The starting design is a nanobody against a DUF4440 domain-containing protein from Actinomycetes, and the model cannot place it on the target with any confidence. All structures and outcomes here are computed rather than measured, with each mutation's effect inferred from how a prediction rates the interface.

Target: MTGKDAMDLVDAERHLHAAQRCGDLDALDALLHPRVVGAGPDGALFTKADDLDTYRSGSLRILRLEEEAVTVRDEGKTGVTDLIATVEAIHDGTETVARLRYTRLWVHQDSRWRVIAATYAPR

Starting nanobody: QVQLQESGGGLVQAGGSLRLSCAASGRTFEILAMGWFRQAPGKEREFVAAVVVSVGSTYNADSVKGRFTISRDNAKNTVSLQMNSLKPEDTAVYYCAAVALSKSTDGPYVYWGQGTQVTVSS

Folding the sequences together gives this model.
């Protein structure tokens, strides 16, 4: 990689957060690998379809997402983002505020970054 | 295609320890992450622990935090799960999983092993 990428990993992470805040399904679809696997705090797995459905149905609405600490490691073909964020959301009609750690493994293919694995948990 | 082979399962008394190992093999692949999941009878498969290969960061489910430790062995494509202070509710089939790029695929996939039984008696 010679710095020719149209979107750096930092920019990809920021784009993902913006998409989550806005419920932007097209952006989320572009940033998530079709085979992405996510794991929640209890270890429950979710797929890309599961994740998109929470936004599509309106069962999850992000009201505020504020990053506190962000570590980005770009290794060319892969990268990791690891961050702490305070998230205010309405989930199934219940407003919650949580401080969460997000860790995402990204792959760079076809001149773009897509998430292939992710976890989140309370901090 | 990537093949995963688990080992180290068995029967152990509550309070005891076991160490699981998983080796990845196959033609021309790059492992991005490895981890462990488990499935008890009548329950959905659940996450236990994972390591991200490039940075070495590890992640544990809350139910096993402080008791289980995931690590990479000295061999690149091998991961271990040290399970201490075992409880009857840890009884499950434990599956190794890997996120890998393979020469024969168009992108990363999640690969699963066949599983190894862990039984914790009271």
């Amino acid at each position: 990689m010679t710095g020719k990428d149209a979107m750096d990993l930092v920019d990809a992470e920021r784009h993902l957060h913006a998409a989550q805040r806005c419920g932007d399904l097209d952006a989320l679809d572009a940033l998530l690998h079709p085979r992405v696997v996510g794991a929640g705090p209890d270890g429950a797995l979710f797929t890309k379809a599961d994740d998109l459905d929470t936004y599509r149905s309106g069962s999850l609405r992000i009201l505020r997402l504020e990053e506190e600490a962000v570590t980005v490691r770009d290794e060319g073909k892969t990268g990791v983002t690891d961050l702490i964020a305070t998230v205010e959301a309405i989930h199934d009609g219940t407003e919650t505020v949580a401080r969460l750690r997000y860790t995402r493994l990204w792959v760079h293919q076809d001149s773009r970054w897509r998430v292939i694995a992710a976890t989140y948990a309370p901090r | 295609q990537v093949q995963l082979q688990e080992s180290g399962g068995g029967l152990v008394q509550a309070g005891g320890s076991l160490r699981l190992s998983c080796a990845a093999s196959g033609r021309t692949f790059e492992i991005l992450a490895m981890g462990w999941f488990r499935q008890a009878p009548g329950k959905e498969r659940e996450f236990v622990a994972a390591v991200v290969v490039s940075v070495g960061s590890t992640y544990n489910a809350d139910s096993v935090k402080g008791r289980f430790t995931i690590s990479r062995d000295n061999a690149k494509n091998t991961v271990s799960l040290q399970m201490n202070s075992l409880k009857p509710e840890d009884t499950a089939v434990y599956y190794c999983a890997a996120v890998a790029l393979s020469k024969s695929t168009d992108g990363p996939y999640v690969y699963w092993g066949q599983g190894t039984q862990v039984t914790v008696s009271s």

Residues are numbered sequentially along each chain, without an antibody numbering scheme. Mutations are always in the nanobody, and each candidate is compared with the parent sequence, the best design so far.

## Candidate 1

Leu32Lys/Val55Thr/Tyr109Phe gives a poorer predicted binder. It adds a charge to CDR1 and a hydroxyl to CDR2, and removes a hydroxyl from CDR3. Neither design docks convincingly, so contacts cannot explain the loss.

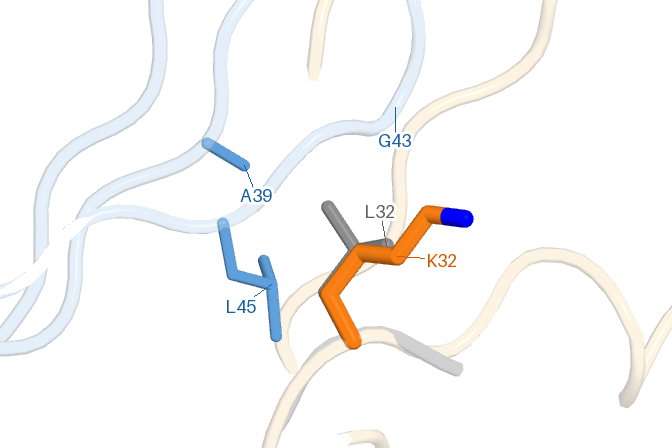
Leu32Lys near target Ala39, Gly43 and Leu45, with the old binder laid onto the new pose (old side chain gray, new orange, target residues blue). Throughout, dashed lines are the polar contacts of just the one model drawn; the text follows the consensus of the predictions, so the two can differ.

## Candidate 2

Leu32Ser alone comes out behind in the prediction. A small polar side chain offers less hydrophobic surface than leucine, but without a reliable pose that reason is only a guess.

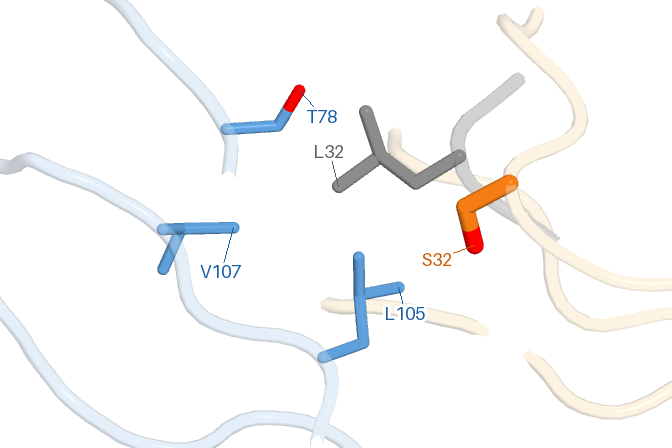
Leu32Ser with target Thr78, Leu105 and Val107.

## Candidate 3

Leu32Pro leaves the prediction about level. Proline is nonpolar and restricts the CDR1 backbone, yet the nanobody's placement stays uncertain and the parent sequence stands.

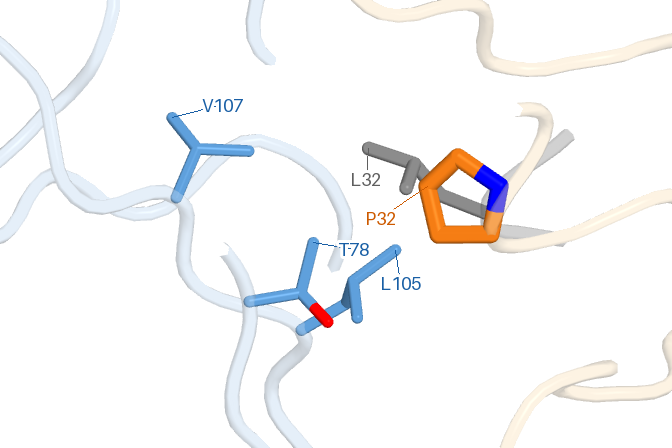
Leu32Pro with target Thr78, Leu105 and Val107.

## Candidate 4

With Ala33Met, the nanobody is a poorer predicted binder. A long, flexible side chain replaces a methyl group in CDR1, and there is still no dependable interface to show why that hurts.

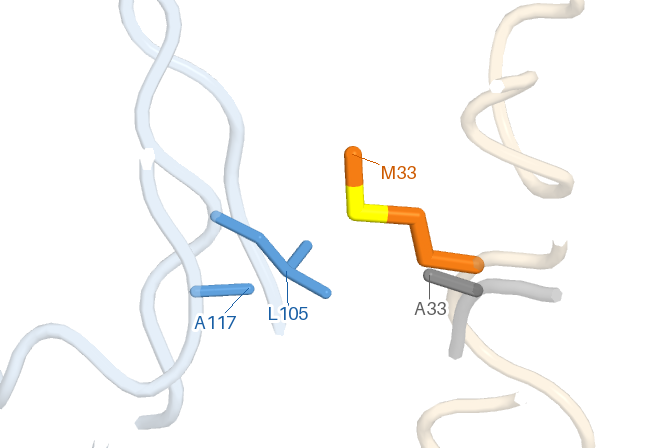
Ala33Met with target Leu105 and Ala117.

## Candidate 5

Leu32Val/Leu101Ile/Asp106Met makes little difference to the prediction. Leucines in CDR1 and CDR3 become beta-branched residues, and CDR3 loses a negative charge. The pose remains unresolved, and the starting design is still the parent sequence.

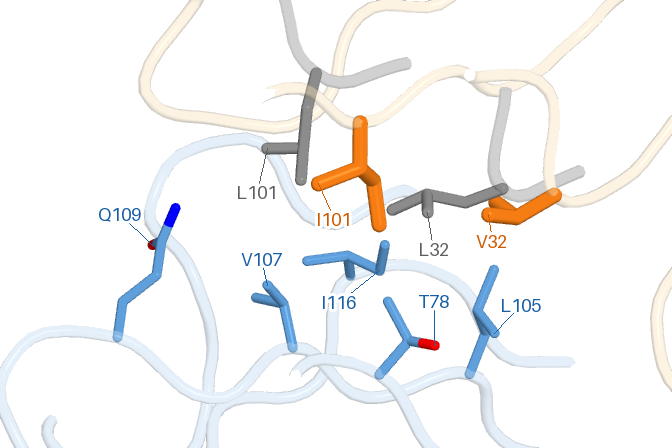
Leu32Val and Leu101Ile with target Thr78, Leu105, Val107, Gln109 and Ile116.

## Candidate 6

Tyr109Asp comes out ahead in the prediction, and the nanobody now settles into a defined pose. The new CDR3 aspartate rests against target Arg35 and forms a salt bridge with it. Pairing opposite charges plausibly supplies an anchor that the tyrosine could not. This candidate becomes the parent sequence.

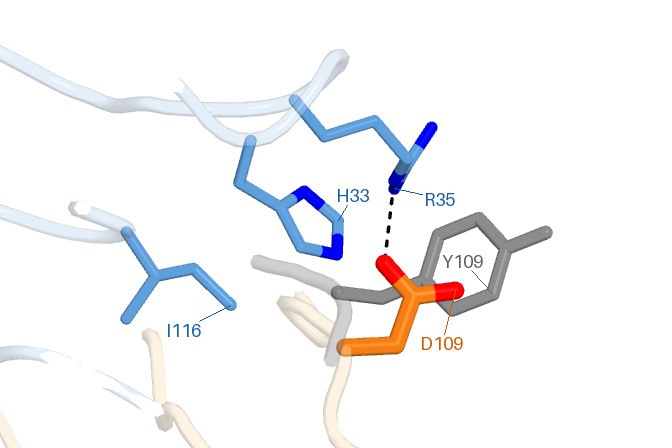
Tyr109Asp with target His33, Arg35 and Ile116.

## Candidate 7

Val52Ala yields a better predicted binder and is carried forward. In CDR2, valine only grazes target Val80 and Leu105, and alanine keeps just the faint touch on Val80. Little packing is sacrificed, but the contacts do not reveal the source of the gain.

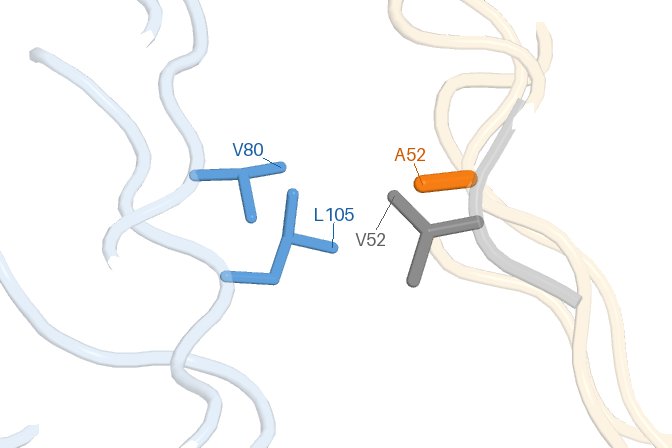
Val52Ala with target Val80 and Leu105.

## Candidate 8

Ala33Leu falls far behind in the prediction. The CDR1 alanine lightly brushes target Leu105, whereas with leucine the whole pose becomes uncertain. A larger hydrophobic residue might seem a natural partner for Leu105, but this parent sequence apparently cannot accommodate it.

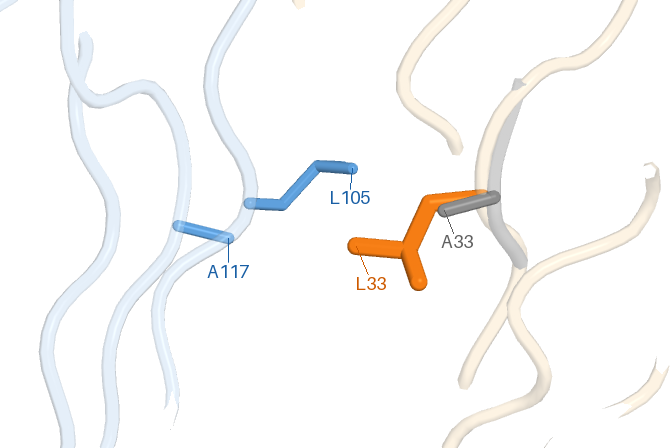
Ala33Leu with target Leu105 and Ala117, the variant laid onto the earlier design's pose.

## Candidate 9

Gly107Glu is a better predicted binder and takes over as the parent sequence. Like the glycine, the CDR3 glutamate makes only marginal contact with target Gln109. However, the neighboring nanobody Asp106 gains a salt bridge to target Lys77. The benefit may therefore be indirect, with a less flexible loop holding its neighbor in position.

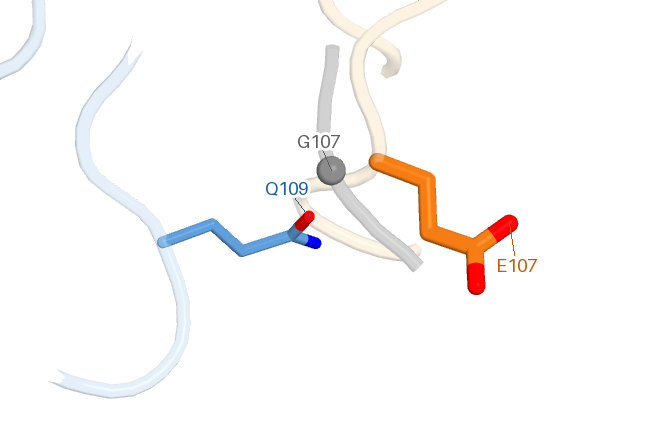
Gly107Glu with target Gln109.

## Candidate 10

Asp109Lys makes a much poorer predicted binder. The aspartate's salt bridge and packing with target Arg35 disappear, and lysine finds no stable partner, probably because the like charges repel.

The disturbance spreads. Nanobody Pro108 now leans on target His33 but loses its backbone hydrogen bond to it, while nanobody Phe37 and Ser54 come away from target Val37 and Glu75, respectively. Asp109 stays.

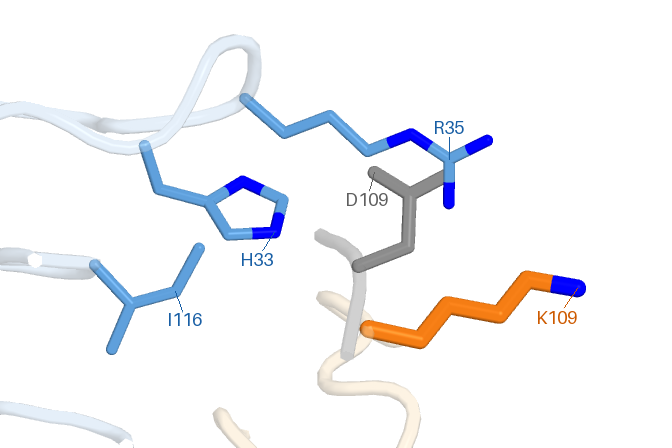
Asp109Lys with target His33, Arg35 and Ile116.

## Candidate 11

Leu32Pro/Val110Asp comes out far behind in the prediction. Proline keeps leucine's contact with target Thr78 and adds Leu105. In CDR3, Val110 has a backbone hydrogen bond to target Arg35 and packs against target Val37 and Ile116, but aspartate merely skims Arg35 and Val37. The nanobody's framework residues Phe37 and Arg45 also lose packing.

A charge on this hydrophobic patch is the likelier culprit, though the mutations are not tested separately in this parent sequence.

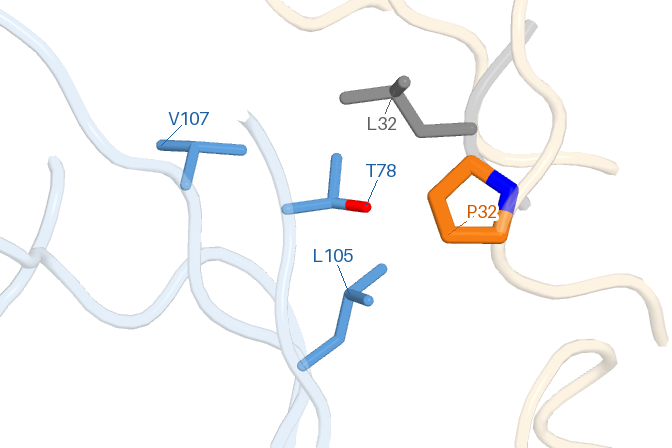
Leu32Pro with target Thr78, Leu105 and Val107.

## Candidate 12

Ala52Ile/Ser54Ile produces a better predicted binder, and both CDR2 mutations are kept. Ile52 extends alanine's light contact with target Val80 to Thr103 and Leu105. Where Ser54 rests only on target Glu75, Ile54 also covers Gly79 and Val80 and makes a backbone hydrogen bond to Arg73.

Broader nonpolar coverage of these strands probably helps, although neither mutation can be credited alone. Smaller is evidently not a general rule at position 52.

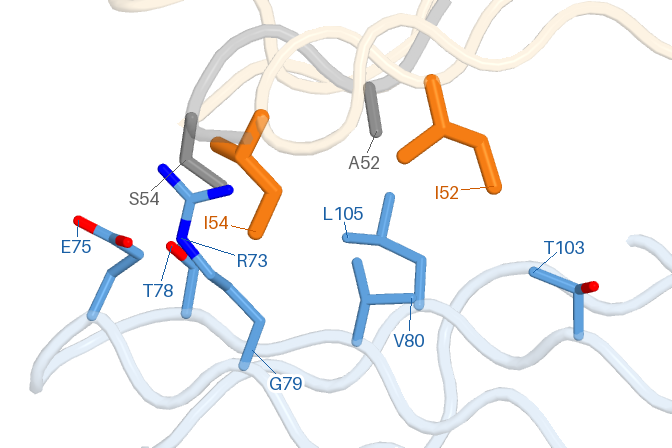
Ser54Ile and Ala52Ile with target Arg73, Glu75, Thr78, Gly79, Val80, Thr103 and Leu105.

## Candidate 13

Ala33Leu, tried on the updated parent sequence, comes out about even in the prediction and is not adopted. Leucine turns alanine's slight touch on target Leu105 into real packing, but nanobody Tyr59 loses its packing on target Thr119, and Val110 on target Arg35. These changes may cancel.

The contrast with candidate 8 suggests that the intervening mutations at positions 52, 54 and 107 together let the interface tolerate more bulk here.

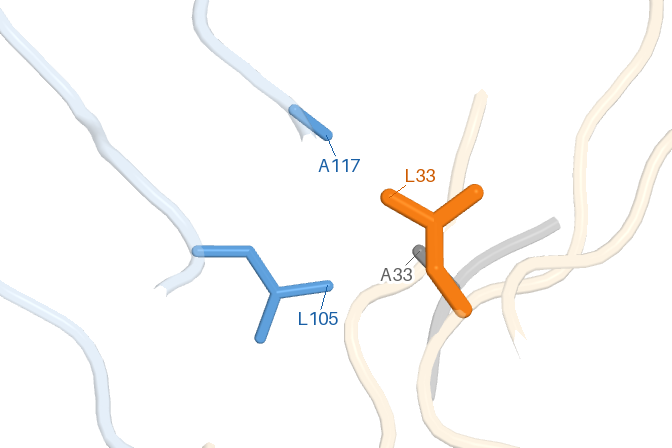
Ala33Leu with target Leu105 and Ala117.

## Candidate 14

Asp109Tyr/Val110Leu is neither a better nor a poorer predicted binder, so the parent sequence is unchanged. Tyrosine still lies against target Arg35 but cannot form the salt bridge. Leucine retains target Val37 while giving up valine's contacts with Arg35 and Ile116.

Meanwhile, nanobody Glu107 picks up a salt bridge to target Arg35 and a hydrogen bond to target His33. This handover may explain why Asp109 is dispensable here.

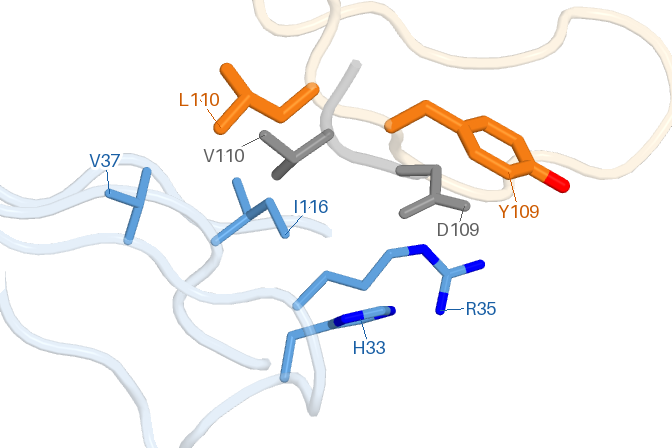
Val110Leu and Asp109Tyr with target His33, Arg35, Val37 and Ile116.

## Candidate 15

Ala33Leu/Val99Ile/Val110Thr comes out ahead in the prediction and is retained. Leu33 packs against target Leu105, while Ile99 in CDR3 keeps valine's contact with target Ile116 but leaves Leu105. Thr110 only brushes target Val37, losing valine's packing and its backbone hydrogen bond to target Arg35.

Elsewhere in CDR3, Glu107 gains a salt bridge to target Arg35, Asp106 a backbone hydrogen bond to target Gln109, and Pro108 trades its hydrogen bond to target His33 for packing. Since Ala33Leu alone is neutral, the gain seems to need one or both of the other mutations, perhaps through a resettling of the loop.

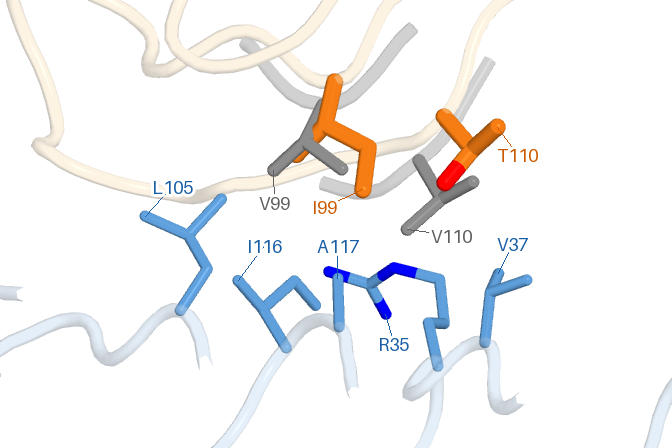
Val99Ile and Val110Thr with target Arg35, Val37, Leu105, Ile116 and Ala117.

## What the predictions favor

Candidate 15 is the best design overall, a far better predicted binder than the start, with a confidently modelled interface. It carries Ala33Leu/Val52Ile/Ser54Ile/Val99Ile/Gly107Glu/Tyr109Asp/Val110Thr.

Final nanobody: QVQLQESGGGLVQAGGSLRLSCAASGRTFEILLMGWFRQAPGKEREFVAAVIVIVGSTYNADSVKGRFTISRDNAKNTVSLQMNSLKPEDTAVYYCAAIALSKSTDEPDTYWGQGTQVTVSS

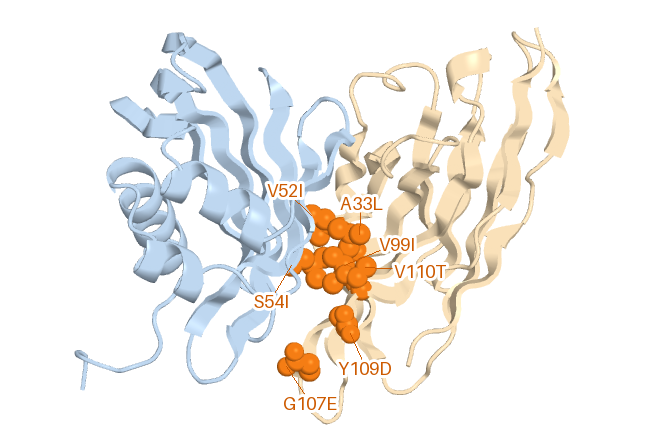
The final complex, with the target pale blue, the binder pale orange and side chains that differ from the start as orange spheres.

The predictions favor acidic CDR3 residues facing the target's basic loop residues. Nanobody Glu107 and Asp109 pair with target Arg35, and nanobody Asp106 with target Lys77. Between them, Pro108 nestles against target His33, Val107 and Ile116.

On the target's strands, they favor hydrophobic side chains. Nanobody Leu32, Leu33 and Ile52 gather around target Leu105, Ile54 and Val55 cover target Val80, and Ile99 meets target Ile116. The framework contributes too, with Phe37 and Arg45 on target Leu45, and backbone hydrogen bonds from Phe47 to target Gly43 and from Asp62 to target Pro41.

The predictions argue against a positive charge at nanobody position 109 and, less certainly, against serine at 32 or a negative charge at 110, where uncharged residues appear acceptable. Extra bulk at position 33 is best avoided unless the rest of the interface can support it.